# Designing a minibinder against a bacterial Tat pathway signal sequence

How does a small helical protein grip a surface that mixes greasy side chains, exposed backbone and charges of both signs? Burying nonpolar groups is generally favorable, but polar groups that lose their water need new partners. That is the problem posed by our target, a bacterial Tat (twin-arginine translocation) pathway signal sequence protein.

Target sequence: MSLPSQTPVSPETPTLPRRLLLRMAAAAGSVTAAVLAGCGFSGRPAARSEADMAFRRVAARHLYNRYNNRIYRGMLPPMLYAVGTLEVNLAANGQVRSVRWMRGPTHVPEVMREIETMVRSAAPFPSPGGRGGRYVDTWLWDRSGRFQLDSLTEGQLRA

Starting binder, 63 residues: MSKIKLIFLSFFYFMKQKGILKGVVSENISQISFSDEEYKEQIKEMKKLMSKEDIEEFIKGLQ

In silico complex, binder last:
């Protein structure tokens, strides 16, 4: 004799509206859910080639080498003093043509100015090749004045 | 930048450093402009991915 059949309604059978609502709420307004799922927001092609990502790390390491005594070692404290994403436009010879905050830590404009100065003073960067290139990274700034760059910060810093 | 947005970004990067969001593309997160209430909701959703110990560690760090 087989086991008694389960009721047709079980806790693991998703009621469609609830599970769908959770996914839609996460996707509709949630960058976290979209990022976890790997979705693009704009539908723009993910032309983030391996070469672009490799250069991002090269440029970030250049900044770390130049400002080695300014790196926050290990895990940053939970509350960041400033967070901002900066676009650096580089000439083919690695000179800085311009910097633009894609999202700046506008509550601390003095930190914005310091980061801009650090980037310009680190020129020349390694060549991005071709007719120049973009370097985009997020600066994670501690109140001590030490920083990390997101491209080099990933969970490899776990103790 | 609003305080809630700064807390949200701090929490996102805390999770990333803990390895919870490994391989996640973070430049998209910086381009988002939410209302304060939307940021609060995102923090709530992110907490679901964390252990109780990690959440407590983050909350202590806000002090």
């Amino acid at each position: 004799m087989s086991l008694p059949s389960q009721t047709p309604v079980s806790p693991e059978t998703p009621t469609l509206p609830r599970r769908l609502l959770l996914r839609m709420a996460a996707a509709a307004g949630s960058v976290t859910a979209a990022v976890l799922a790997g979705c693009g927001f704009s539908g723009r092609p993910a032309a983030r080639s391996e070469a672009d990502m490799a250069f991002r790390r090269v440029a970030a390491r250049h900044l770390y080498n130049r400002y080695n005594n300014r790196i926050y070692r290990g895990m940053l404290p939970p509350m960041l003093y400033a967070v901002g994403t900066l676009e650096v436009n580089l000439a083919a010879n690695g000179q800085v043509r311009s910097v633009r905050w894609m999202r700046g830590p506008t509550h601390v404009p003095e930190v914005m100015r310091e980061i801009e100065t650090m980037v310009r003073s680190a020129a020349p960067f390694p060549s991005p090749g071709g007719r120049g290139g973009r370097y985009v990274d997020t600066w994670l700034w501690d109140r001590s004045g030490r920083f990390q760059l997101d491209s080099l910060t990933e969970g490899q810093l776990r103790a | 930048m609003s305080k809630i947005k700064l807390i949200f970004l701090s929490f996102f990067y805390f999770m990333k450093q803990k390895g919870i969001l490994k391989g996640v593309v973070s430049e998209n997160i910086s381009q988002i402009s939410f209302s304060d209430e939307e940021y609060k909701e995102q923090i709530k959703e992110m907490k679901k991915l964390m252990s109780k110990e990690d959440i407590e560690e983050f909350i202590k760090g806000l002090q």

Nothing here is measured in a lab: structures and outcomes alike are computed predictions.

At the start, the binder's first helix lies along the target's M75 to L80 loop and neighboring strands, while its second helix adds hydrogen bonds. Each variant is made from the best design so far, the incumbent, and compared with it. Changes always refer to binder residues.

1. Does E27Q disrupt the binder's association with the target? Prediction: No, association is essentially unaffected. In helix 2, E27 only grazes target R48 and R56, and the neutral glutamine brushes target R56, T85, T138 and D150. Binder S30 loses its backbone hydrogen bond to target R103. The acid seems too loosely engaged to matter, and the starting design stays.

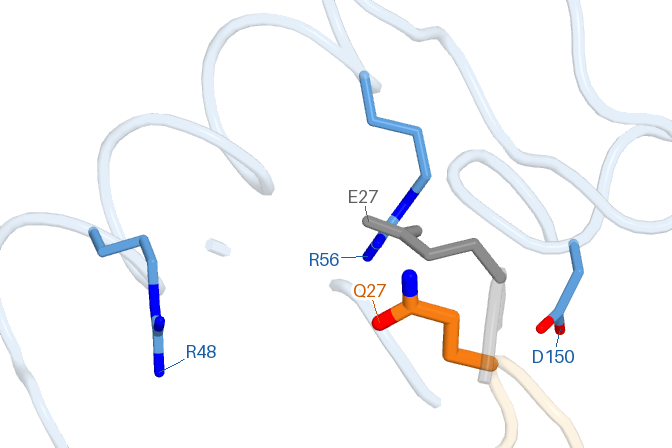
E27Q, with the old side chain gray, the new one orange, and target R48, R56 and D150 blue. Dashes in these pictures mark polar contacts in a single prediction; the discussion ignores those that don't recur across predictions.

2. Would E27M be a gain or a loss for binding? Prediction: Neither one. Methionine gives up the acid's glancing contacts and finds no steady partner, although the shifted pose brings binder V25 against target G43 and binder L49 against target V35. Position 27 appears indifferent among acid, amide and nonpolar side chains. E27 remains.

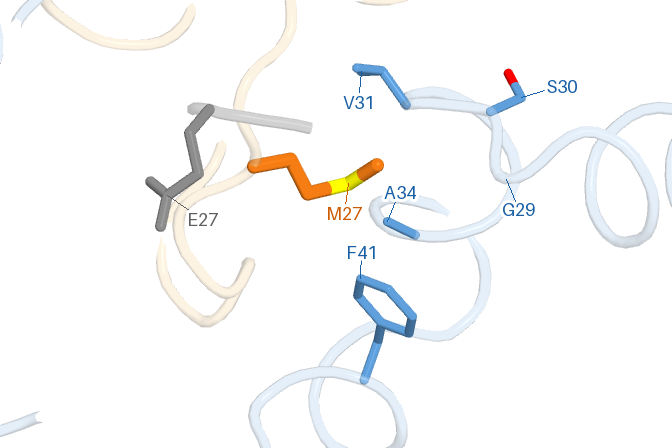
E27M near target V31, A34 and F41, with the old binder laid onto the new pose.

3. Is S30I likely to hurt the interaction? Prediction: No, it probably stays the same. This helix 2 serine hydrogen-bonds to target T85. Isoleucine instead rests against target T85 and R103, keeping the backbone bond to R103. Nonpolar contact plausibly offsets the lost bond, and the change is set aside.

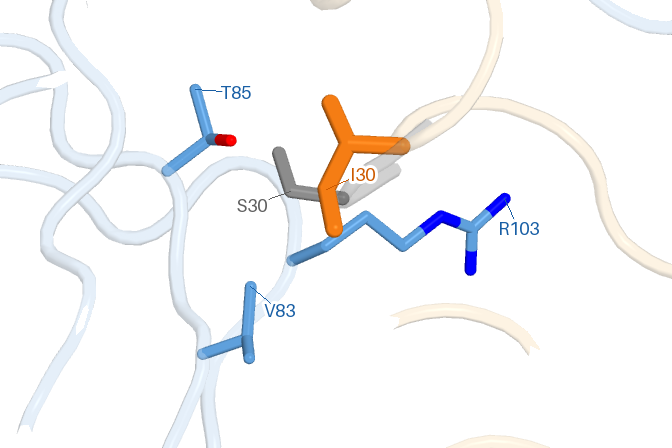
S30I beside target V83, T85 and R103.

4. Does I32P sacrifice binding strength? Prediction: No, strength is preserved. The loop isoleucine leans on target V31, whereas proline has no steady contact, and binder S30 loses its bond to target T85. Binder F12, L21 and M46 now meet target V31, which may compensate. The incumbent stands.

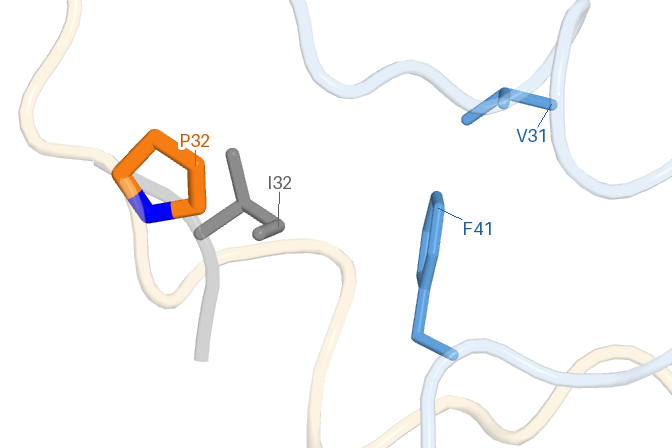
I32P with target V31 and F41.

5. Does F8R hurt or help binding? Prediction: It hurts. Neither side chain at this helix 1 position steadily touches the target, so the effect looks indirect, perhaps because a charge unsettles the binder's own packing. Despite new contacts elsewhere, binder Y13 leaves target L80, and binder S26 and S30 lose their hydrogen bonds to target D150 and T85. F8 stays.

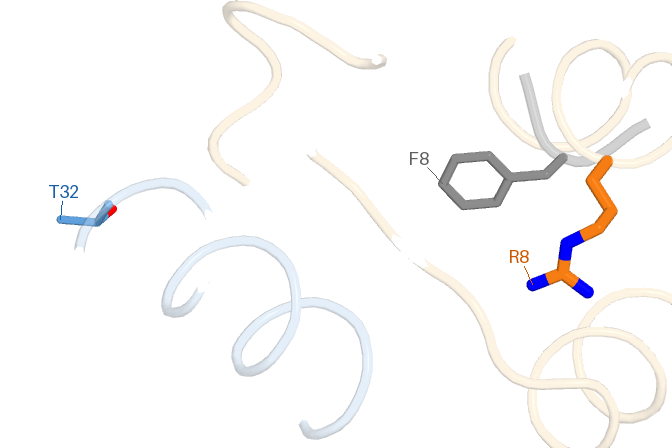
F8R with target T32.

6. What happens to affinity when S10Y is introduced? Prediction: Affinity falls sharply. In helix 1, S10 nestles against target M79 and L80 and hydrogen-bonds to the L80 backbone. With tyrosine, the binder cannot be placed reliably, so there are no new contacts to read. A bulky ring probably cannot fit where the small hydroxyl reaches the backbone. Serine is retained.

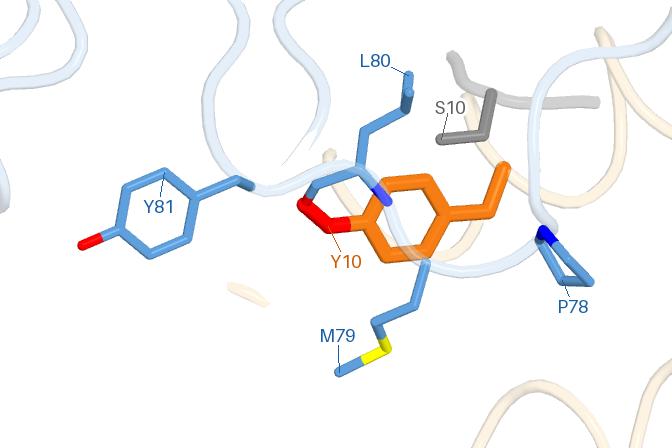
S10Y with target P78, M79, L80 and Y81.

7. Does Q31F disrupt association? Prediction: No, association is about the same. Glutamine and phenylalanine both lie against target M102 from helix 2, and binder Q42 gains a hydrogen bond to the backbone of target V31. The ring finds no additional partner, which may explain the tie. It is not adopted.

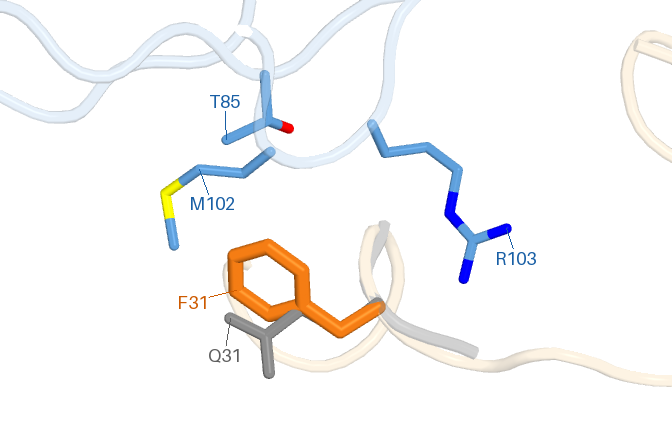
Q31F near target T85, M102 and R103.

8. Would F11L be a gain or a loss for binding? Prediction: A gain. Neither residue at this helix 1 position makes steady contact with the target, and the shifted pose even costs binder S10 its packing against target L80. The contacts do not explain the improvement, though a smaller nonpolar side chain might let the helix settle differently. F11L becomes the incumbent.

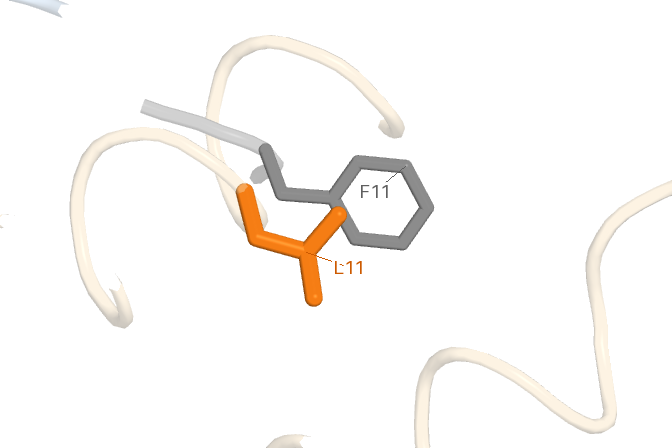
F11L, with no target residue close enough to be drawn.

9. Is K5E/Q63E likely to hurt the interaction? Prediction: No, it should actually help. In helix 1, K5 holds a positive charge beside target R103, and glutamate turns that repulsion into a salt bridge. The terminal residue 63 has no steady contact before or after. Binder M1 and L9 also gain contact with target R103, and binder Y13 with target V83, while binder S30 loses its backbone bond to R103. Charge reversal is the natural explanation, but neither change is tested alone. Both are carried forward.

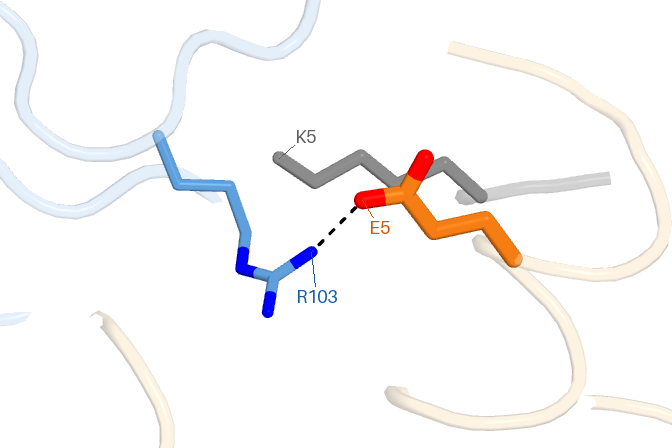
K5E beside target R103.

10. Does Q17R/Q31S sacrifice binding strength? Prediction: No, strength is preserved. In helix 1, Q17 touches target M75 and L76 and bonds to the L76 backbone. Arginine keeps that bond and reaches target P77, T153 and G155 through L157. Position 31 has no steady contact either way. Binder Y13 gains a bond to target T138 but leaves target L80, and binder K18 leaves target M75. Gains and losses may cancel, and neither change is kept.

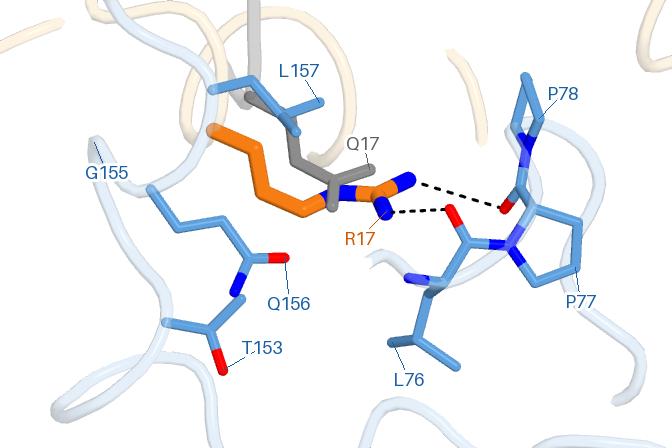
Q17R among target L76, P77, T153, Q156 and L157.

11. Does L6F hurt or help binding? Prediction: It hurts badly. In helix 1, L6 sits against target M79 and H107. Phenylalanine adds target L80 through V83, but at a price: binder M1 leaves target H107, binder I7 leaves target M79, and binder S10 loses its bond to the target L80 backbone. The ring seems to wedge its neighbors away, so L6 stays.

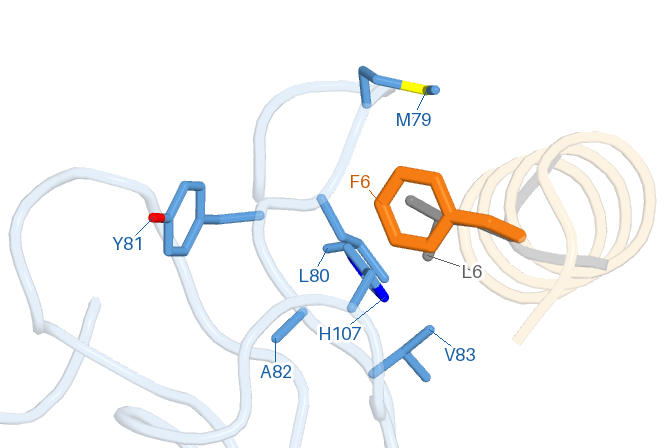
L6F with target M79 through V83 and H107.

12. What happens to affinity with S33D? Prediction: Affinity holds steady. Neither serine nor aspartate in this loop engages the target steadily, so the new charge presumably faces water. Binder Q17 picks up target L157, but the incumbent is unchanged.

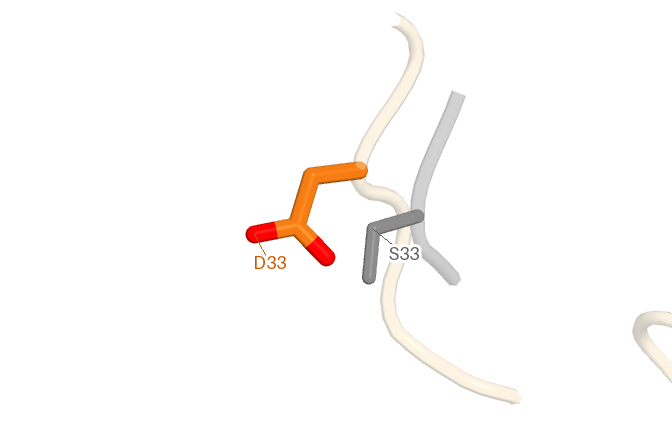
S33D, with no target residue near enough to show.

13. Does L6F/K47L disrupt association? Prediction: Yes, association is disrupted. F6 again spreads across target L80 through V83, and binder M1, I7 and S10 suffer the same losses. Position 47, in helix 3, has no steady contact as either residue. The drop is milder than with L6F alone, possibly because binder Q17 and N28 gain target L157 and V35, respectively. The pair is discarded.

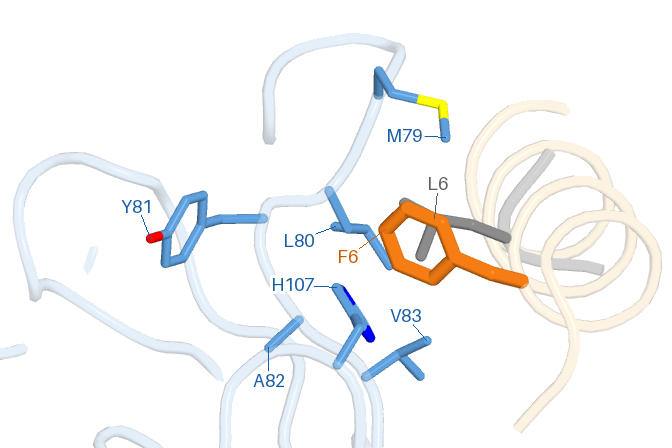
L6F in the paired variant, with target M79, L80, V83 and H107.

14. Would V25T/Q31N be a gain or a loss for binding? Prediction: Neither one. In helix 2, threonine gives up valine's faint contact with target V31 and F41, while asparagine just reaches target M102, which glutamine no longer holds. Binder Y13 slips off target V83. Both changed positions look peripheral, and the incumbent remains.

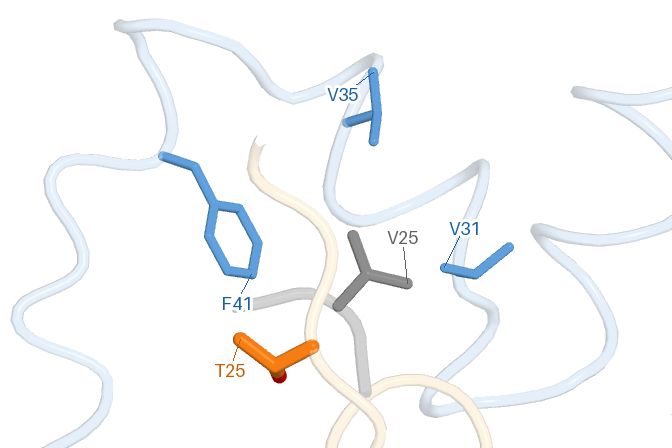
V25T near target V31, V35 and F41.

15. Is Y13F/F14W likely to hurt the interaction? Prediction: No, it probably stays the same. Without its hydroxyl, residue 13 loses target L80 but keeps target V83, T138, L140 and D150. Next along helix 1, tryptophan retains phenylalanine's contact with target P78 and adds M75. Aromatic rings seem to suit both spots, although opposing effects could be hidden. Neither change is adopted.

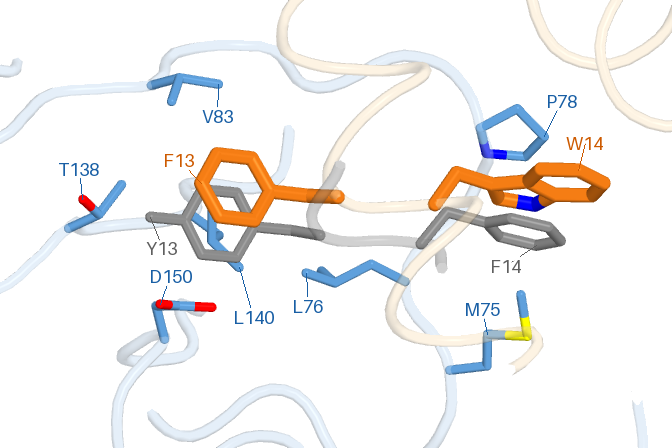
Y13F/F14W with target M75, P78, V83, T138, L140 and D150.

16. Does L9Q/I29L sacrifice binding strength? Prediction: Yes, strength is sacrificed. In helix 1, L9 touches target V83 and R103, while polar glutamine keeps only V83. In helix 2, I29 makes a backbone hydrogen bond to target R103, and leucine has no steady contact. A looser hold on R103 is a plausible cause, but the blame cannot be divided. Both are dropped.

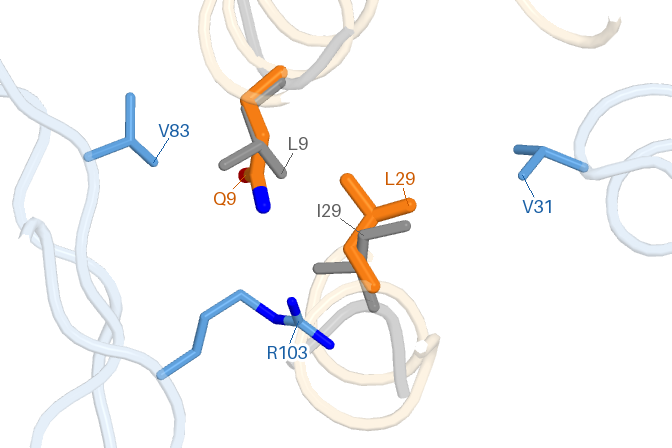
L9Q/I29L with target V31, V83 and R103.

17. Does F34L/G61P hurt or help binding? Prediction: It hurts. Loop position 34 has no steady contact either way. In helix 4, G61 skims target P78 and M79, proline loses even that, and the binder takes a different pose. Proline may distort the helix, or losing the ring may loosen the fold. The incumbent stands.

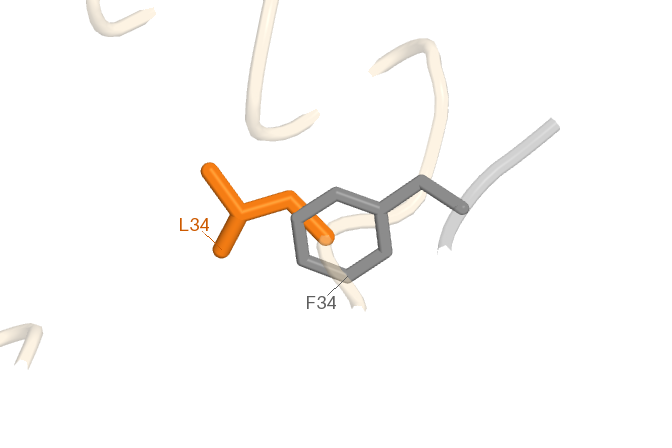
F34L, with the old binder laid onto the new pose and no target residue close enough to draw.

18. What happens to affinity when Q31S is introduced alone? Prediction: Affinity holds steady. Neither side chain has a lasting target partner, although binder E27 gains a salt bridge with target R56. As with phenylalanine and asparagine, this helix 2 position appears permissive. Q31 stays.

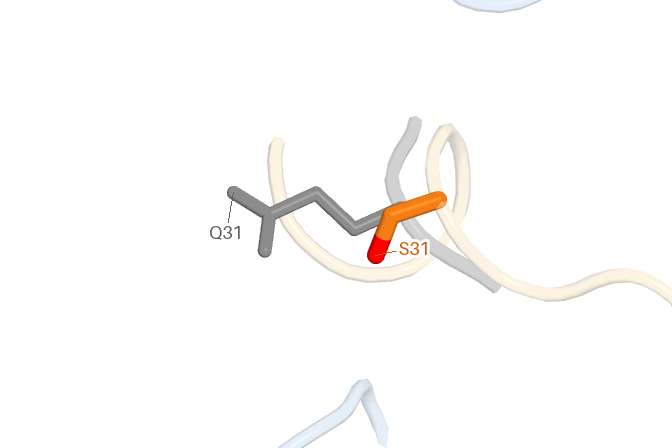
Q31S, with no target residue within drawing range.

19. Does Q42K disrupt association? Prediction: No, association is essentially unaffected. In helix 3, glutamine lightly touches target M24 and T32, and lysine is just as tentative with target A34 and G38. Binder I32 and L49 gain target C39 and V31, respectively. The new charge finds no acidic partner, perhaps explaining the tie, and is not kept.

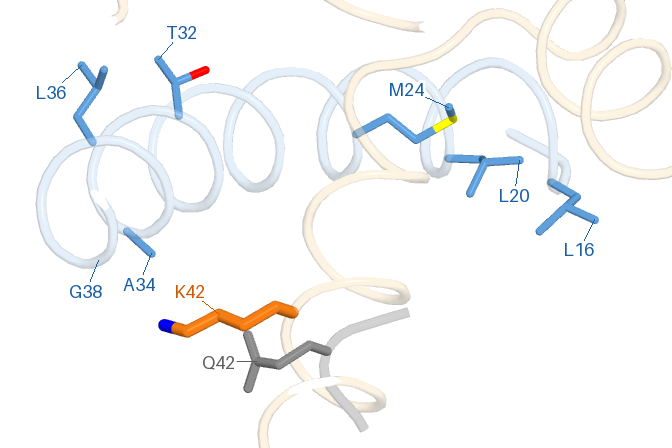
Q42K near target M24, T32, A34 and G38.

The best design overall is K5E/F11L/Q63E. It is predicted to bind far better than the start, and its interface is modelled with confidence.

Final sequence: MSKIELIFLSLFYFMKQKGILKGVVSENISQISFSDEEYKEQIKEMKKLMSKEDIEEFIKGLE

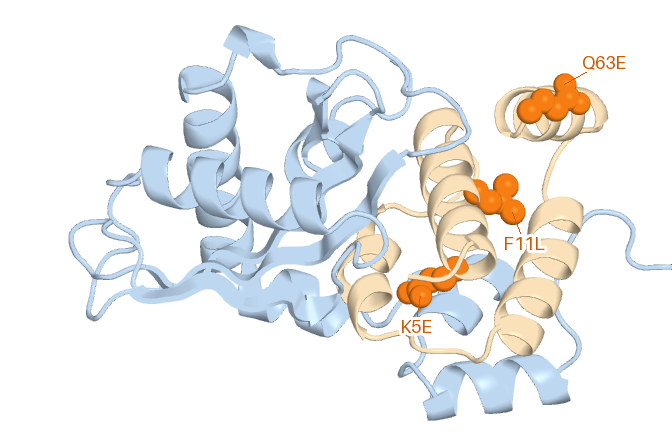
The final complex, with the target pale blue, the binder pale orange and side chains that differ from the start as orange spheres.

So what does this target want? The predictions favor an interface carried by helix 1. Aliphatic L6, I7 and L9 cover target M79, H107 and V83, a small S10 bonds to the target L80 backbone, and aromatics at 13 and 14 meet target V83, L140 and P78. Polar partners surround them: binder E5 pairs with target R103, binder K16 with target D150 and E154, and binder Q17 with the target L76 backbone. Binder I29, I32 and Y39 also hydrogen-bond to target R103. Away from the contacts, leucine is favored over phenylalanine at 11.

The predictions disfavor bulky rings at binder positions 6 and 10, arginine at 8, and the pairs L9Q/I29L and F34L/G61P. Positions 27, 30 through 33 and 42 accept the changes tried without benefit. When a larger side chain offers more contacts, ask what its neighbors must give up.